# Mutating a minibinder against ribosomal protein bS6

A tryptophan, the bulkiest of side chains, sits among the strands and loops that form the site studied here on bS6, a protein of the bacterial small ribosomal subunit.

Target sequence: MAKPRIYETTWILKPDVTEEDKAKVLERVTGILTEAGGEIRRQDEWGRRRLAYPIDKQNHGIYIYLRYVAPGEVIQEIERRLRLMDAVLKFLTVKLEEERDIVFGAEGAYVPSESEEDEDDEDDEDDDD

Starting design, a 67-residue minibinder: NRNLYYNALRLIFMYMGADPDDIISIEELKDENGDYYFRVLLRYYDDDEEKTQTIKVYPDKKIIIVQ

This is the structural model for those sequences.
Amino acid sequence: MAKPRIYETTWILKPDVTEEDKAKVLERVTGILTEAGGEIRRQDEWGRRRLAYPIDKQNHGIYIYLRYVAPGEVIQEIERRLRLMDAVLKFLTVKLEEERDIVFGAEGAYVPSESEEDEDDEDDEDDDD
Amino acid sequence: NRNLYYNALRLIFMYMGADPDDIISIEELKDENGDYYFRVLLRYYDDDEEKTQTIKVYPDKKIIIVQ
Repeated sequence: MAKPRIYETTWILKPDVTEEDKAKVLERVTGILTEAGGEIRRQDEWGRRRLAYPIDKQNHGIYIYLRYVAPGEVIQEIERRLRLMDAVLKFLTVKLEEERDIVFGAEGAYVPSESEEDEDDEDDEDDDD
Repeated sequence: NRNLYYNALRLIFMYMGADPDDIISIEELKDENGDYYFRVLLRYYDDDEEKTQTIKVYPDKKIIIVQ
């Protein structure tokens, strides 16, 4: 019996995606997990955020977070699929070593440099708290 | 250590939109106050031109400082 491994995958969607497209990405990822016998532990939408620099000419992105348990080989398939989806700007998968590993939430702090690039973002506005 | 590194990667992705492929280098350092941080050299593209940005990441303080 393979030892369960805990992962997080966060992806950034184009800000103009429809709710339908957003749901399709999530359904594809969770479908891969379910077919592999994986288990979803947490699912959050962290919302629309300003990007520090443009990605594909986008200044904002929509962040989706998923924590799950799955065999490591599933990660390759999930990331392959995410890489093919036009709606997805970027993604990151992190393997967690412990069940109580660090919780990544919407309340992260960000301190920009003293430059004049500080636009009117939701730099301190939390919907979850 | 590993928890600090993972927190740094998550913070970099959350606030900069940069994944590990965008990281040219990352090194763990200690500042004058004894606080550990990562000095990260990031690659990004502006109008198809490759550019770089140095940042400091304090994973325990959840702070990113753009250099």

Every structure and binding outcome below came from computation, not experiment. All mutations were made in the binder, and each trial was built on, and compared with, the best design so far.

## Trial 1: Y15R/K62H

The predicted effect of Y15R/K62H was neutral, and neither mutation was kept. In the first helix, Y15 had rested against target A109 and Y110, whereas arginine put a positive charge near target R49. Histidine lost K62's faint contact with the same pair, so neither contact appeared essential.

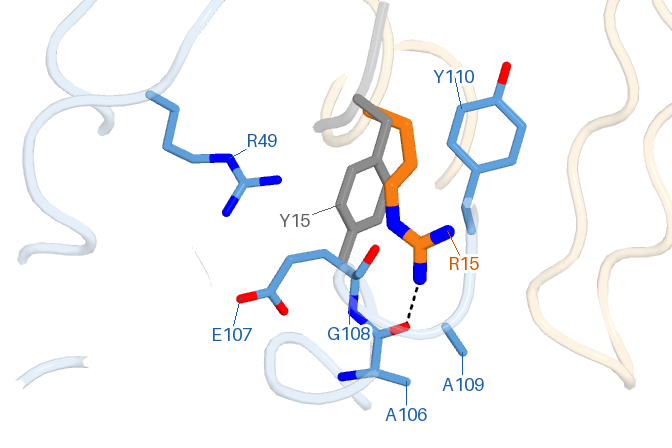
Y15R near target R49, A109 and Y110, with the old side chain gray, the new one orange and target residues blue. Throughout, dashed lines are the polar contacts of just the one model drawn; the text goes by what most predictions agree on, which may be fewer bonds.

## Trial 2: F13Q

F13Q had a strongly negative predicted effect. The helix residue F13 had nestled among target T10, I12, K90, F91 and L92; with glutamine, the binder could not be placed reliably. A polar amide probably made a poor substitute for a ring on this largely nonpolar patch.

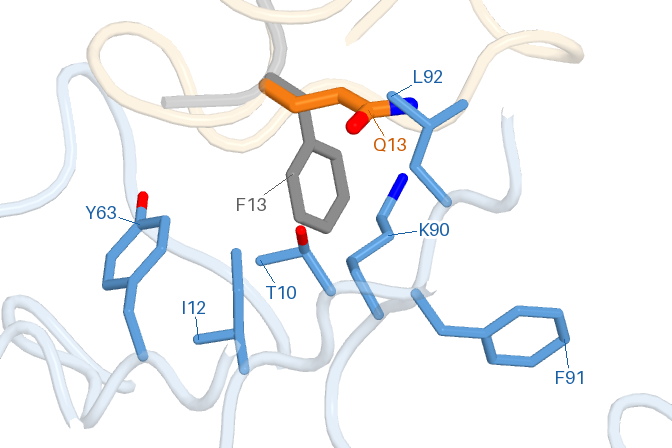
F13Q laid onto the earlier pose, with target T10, I12, K90, F91 and L92.

## Trial 3: L11W/F13M

For L11W/F13M, the predicted effect was sharply negative, and the binding mode became uncertain. Its helix neighbor aside, L11 had only grazed target F104. Tryptophan added bulk there while flexible methionine replaced the F13 ring, and either could have spoiled the fit.

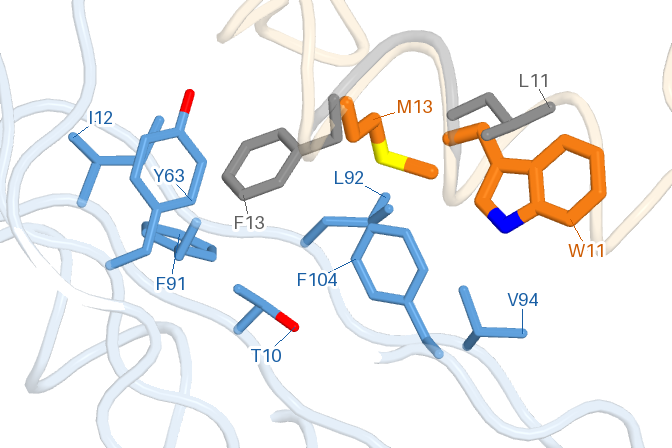
L11W/F13M laid onto the earlier pose, with target I12, F91, L92 and F104.

## Trial 4: Y44Q/K62R

Y44Q/K62R was negative in its predicted effect. On the second strand, glutamine preserved Y44's contact with target Y53. On the fourth, R62 hydrogen-bonded to the backbones of target V103 and A109. Binder G17 gained a hydrogen bond to target K90, but binder D19 lost its salt bridge to that lysine. Extra hydrogen bonds evidently did not guarantee improvement.

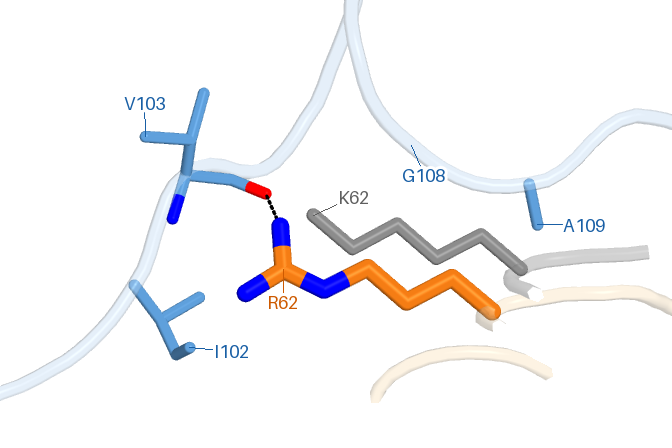
K62R with target I102, V103, G108 and A109.

## Trial 5: N7Y

With N7Y, the predicted effect was negligible. The helix asparagine had lacked a stable partner, and tyrosine merely brushed target L96 and E98. The bridge from binder D19 to target K90 disappeared again, suggesting that its loss alone did not explain trial 4.

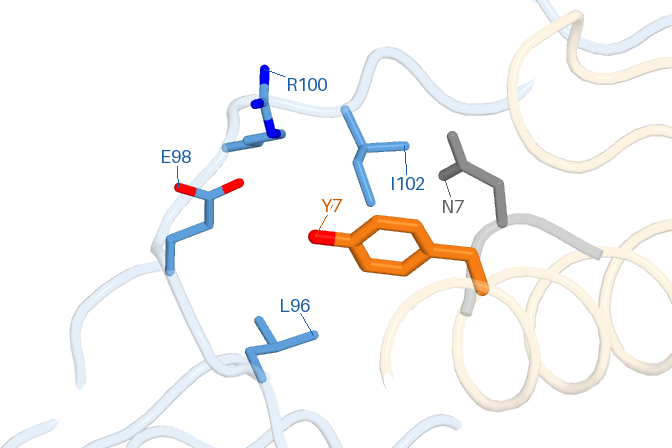
N7Y with target L96, E98, R100 and I102.

## Trial 6: R10I/F13M

R10I/F13M produced a large negative predicted effect and left no trustworthy model of the complex. In the helix, R10 had formed a salt bridge with target E8 while lying against target V94, I102 and F104. Isoleucine offered neither its charge nor its reach, but the simultaneous loss of F13 obscured the cost.

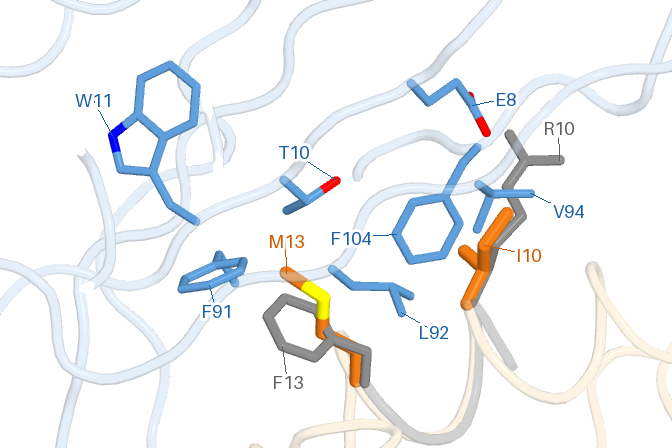
R10I/F13M laid onto the earlier pose, with target E8, F91, L92, V94 and F104.

## Trial 7: N3Q/L42F

The predicted effect of N3Q/L42F was negative. Near the start of the helix, Q3 reached target E97 and hydrogen-bonded to its backbone, where N3 had found no lasting partner. On the second strand, F42 pressed against target Y53, which leucine had hardly reached. These added contacts did not explain the decline.

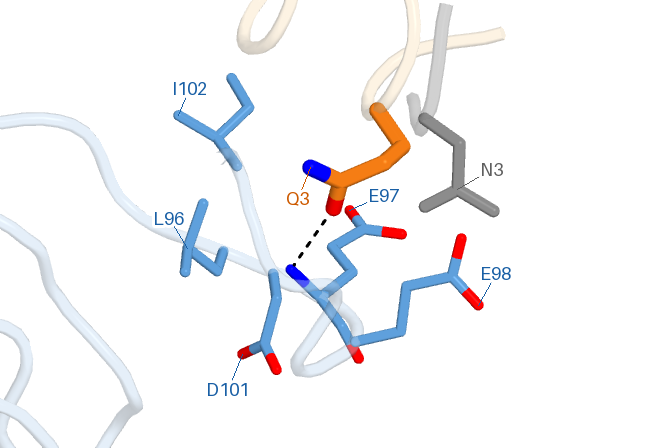
N3Q with target L96, E97 and E98.

## Trial 8: N7I/D22S

N7I/D22S had a markedly negative predicted effect, with no dependable binding pose. Serine removed the charge that had paired loop residue D22 with target K90. Position 7 had tolerated tyrosine, but β-branched isoleucine might have suited the helix less well. The two causes could not be separated.

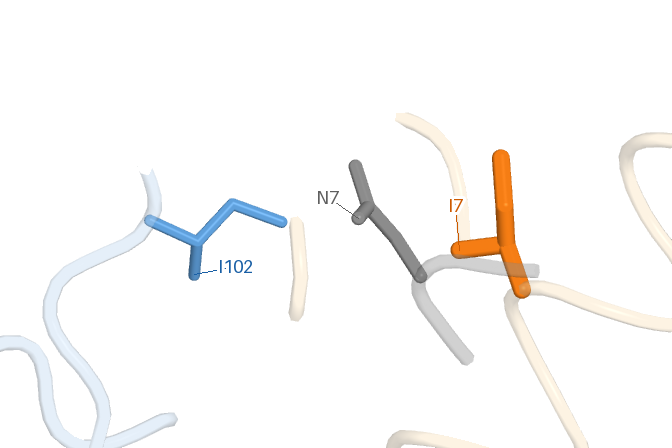
N7I beside target I102.

## Trial 9: F13L/D19F

The predicted effect was heavily negative for F13L/D19F, whose placement on the target was uncertain. Leucine kept position 13 hydrophobic but lacked a broad, flat ring. In the following loop, phenylalanine could not reproduce D19's salt bridge with target K90. Both changes may have contributed.

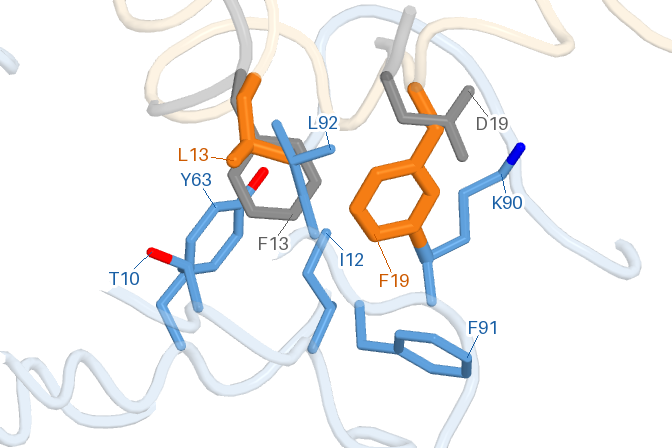
F13L/D19F with target T10, I12, K90, F91 and L92.

## Trial 10: F13I

F13I gave a strongly negative predicted effect, and no reliable pose emerged. This single mutation showed that hydrophobicity alone was insufficient. As glutamine, methionine and leucine had also appeared only in much poorer designs, the patch around target I12 and L92 probably required phenylalanine's size and shape.

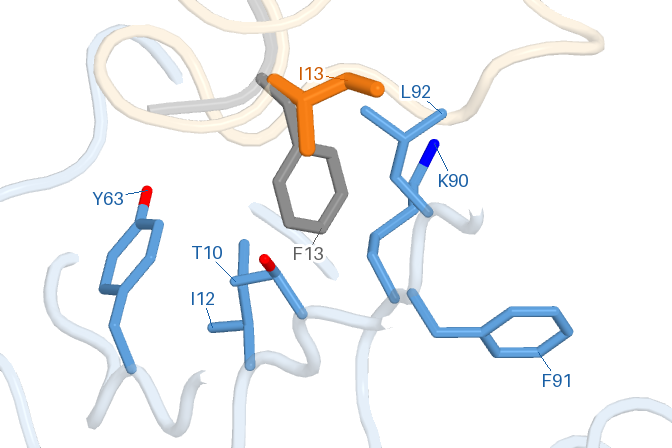
F13I laid onto the earlier pose, with target T10, I12, F91 and L92.

## Trial 11: Y6K/M14A

Y6K/M14A had a positive predicted effect and became the best design so far. Both positions lay in the helix. K6 retained tyrosine's packing against target V94, adding a hydrogen bond to the backbone of target K95 and a salt bridge with target E97.

M14 had touched target W46 and F104, with a backbone hydrogen bond to target Y63. A14 still met W46, and its backbone bonded to target R49. Binder L11 now packed against F104, perhaps because alanine left room. Neither mutation could be credited alone.

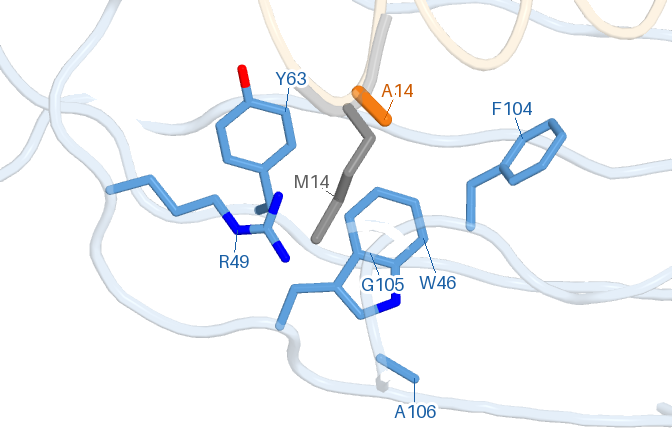
M14A with target W46, R49, Y63 and F104.

## Trial 12: N3E/I65R

For N3E/I65R, the predicted effect was positive, and both mutations were carried forward. N3 had skimmed target E97, whereas E3 formed a salt bridge with target R100. On the fourth strand, I65 had made no consistent contact, and R65 only brushed target V111. The new bridge may have helped, as may a positive charge near the target's acidic tail.

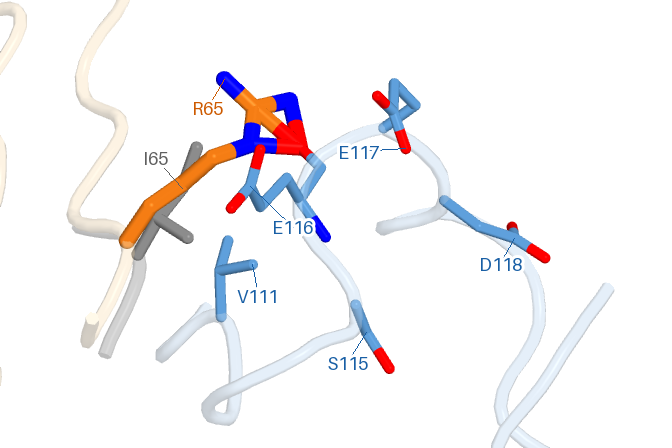
I65R with target V111, S115, E116, E117 and D118.

## Trial 13: A14M/D48G

A14M/D48G brought a large negative predicted effect. A14 had by now contacted both target W46 and F104. Methionine did likewise and restored the backbone bond to target Y63, but binder L11 lost its packing against F104, consistent with crowding. Glycine also erased the salt bridge between loop residue D48 and target K57, so methionine could not be singled out.

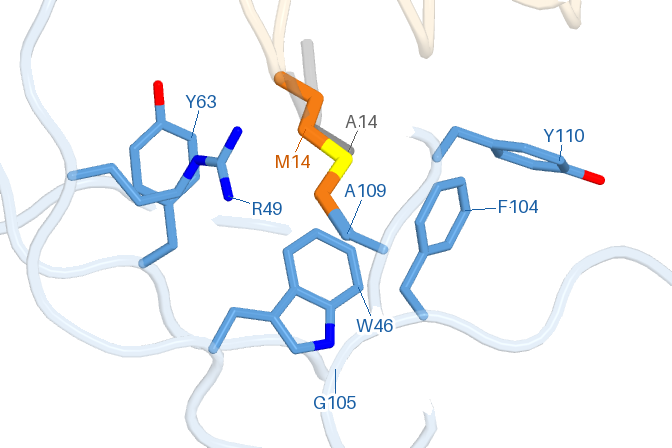
A14M with target W46, R49, Y63 and F104.

## Trial 14: A18V

The predicted effect of A18V was positive, making this variant the best design so far. In the loop after the helix, alanine had scarcely reached target K90, while valine settled against target Y53. Its two additional methyl groups probably supplied useful nonpolar contact with that ring.

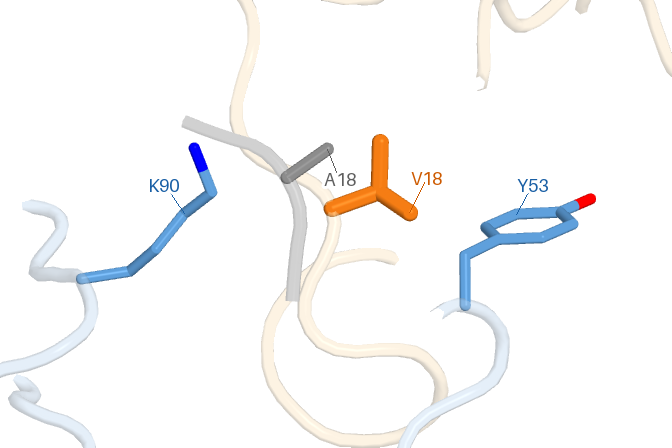
A18V with target Y53 and K90.

## Trial 15: D22G/V66F

D22G/V66F was strongly negative in its predicted effect. D22's contact with target K90, already faint, vanished. On the fourth strand, V66 had packed against target Y110 and S113, but phenylalanine only grazed target E114. The binder shifted: its R10 lost a hydrogen bond to the backbone of target I102, and its M16 left target Y53 and Y110. An oversized ring or a loosened loop could have been responsible.

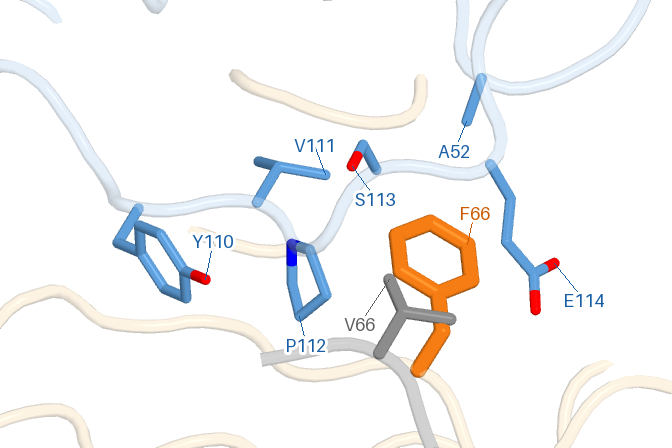
V66F with target Y110, S113 and E114.

## Trial 16: D19E/P20L

With D19E/P20L, the predicted effect was sharply negative. Glutamate preserved the loop's salt bridge with target K90, but leucine lost P20's contact with target L92. The binder moved, and its G17 backbone no longer bonded to target Y63. Proline's rigidity may have shaped this loop, although the longer acid could also have disturbed it.

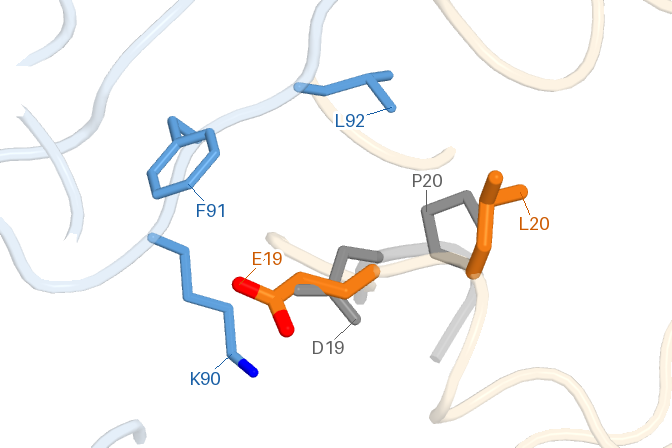
D19E/P20L with target K90, F91 and L92.

## The resulting design

The best design overall carried N3E/Y6K/M14A/A18V/I65R. It was predicted to bind far better than the start, with a confidently modelled interface.

Final sequence: NRELYKNALRLIFAYMGVDPDDIISIEELKDENGDYYFRVLLRYYDDDEEKTQTIKVYPDKKIIRVQ

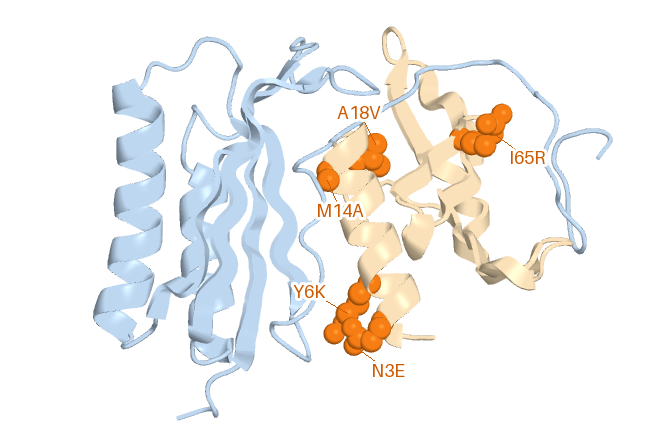
The final complex, with the target pale blue, the binder pale orange and the mutated side chains as orange spheres.

## What bS6 wants from a binder

The predictions favored a helix anchored by phenylalanine at binder position 13, against target T10, I12, K90, F91 and L92. They also favored long, basic side chains that could both pack and pair charges: binder R10 with target E8 and D101, and binder K6 with target E97. A small residue at binder position 14 appeared to suit target W46 while letting binder L11 reach target F104.

Beyond the helix, the clearest predicted gain came from valine at binder position 18, against target Y53, which binder M16 and Y44 also contacted. The favored design kept binder D19 beside target K90, P20 against target L92, and compact V66 against target Y110. Peripheral charges were less certain: in the final model, binder R65 touched target E119, but binder E3 had lost its bridge and lay near the like-charged target E97.

Above all, the predictions argued against replacing binder F13. On evidence from paired mutations only, they also discouraged removing binder R10, P20, D22 or D48, and enlarging binder positions 14 or 66.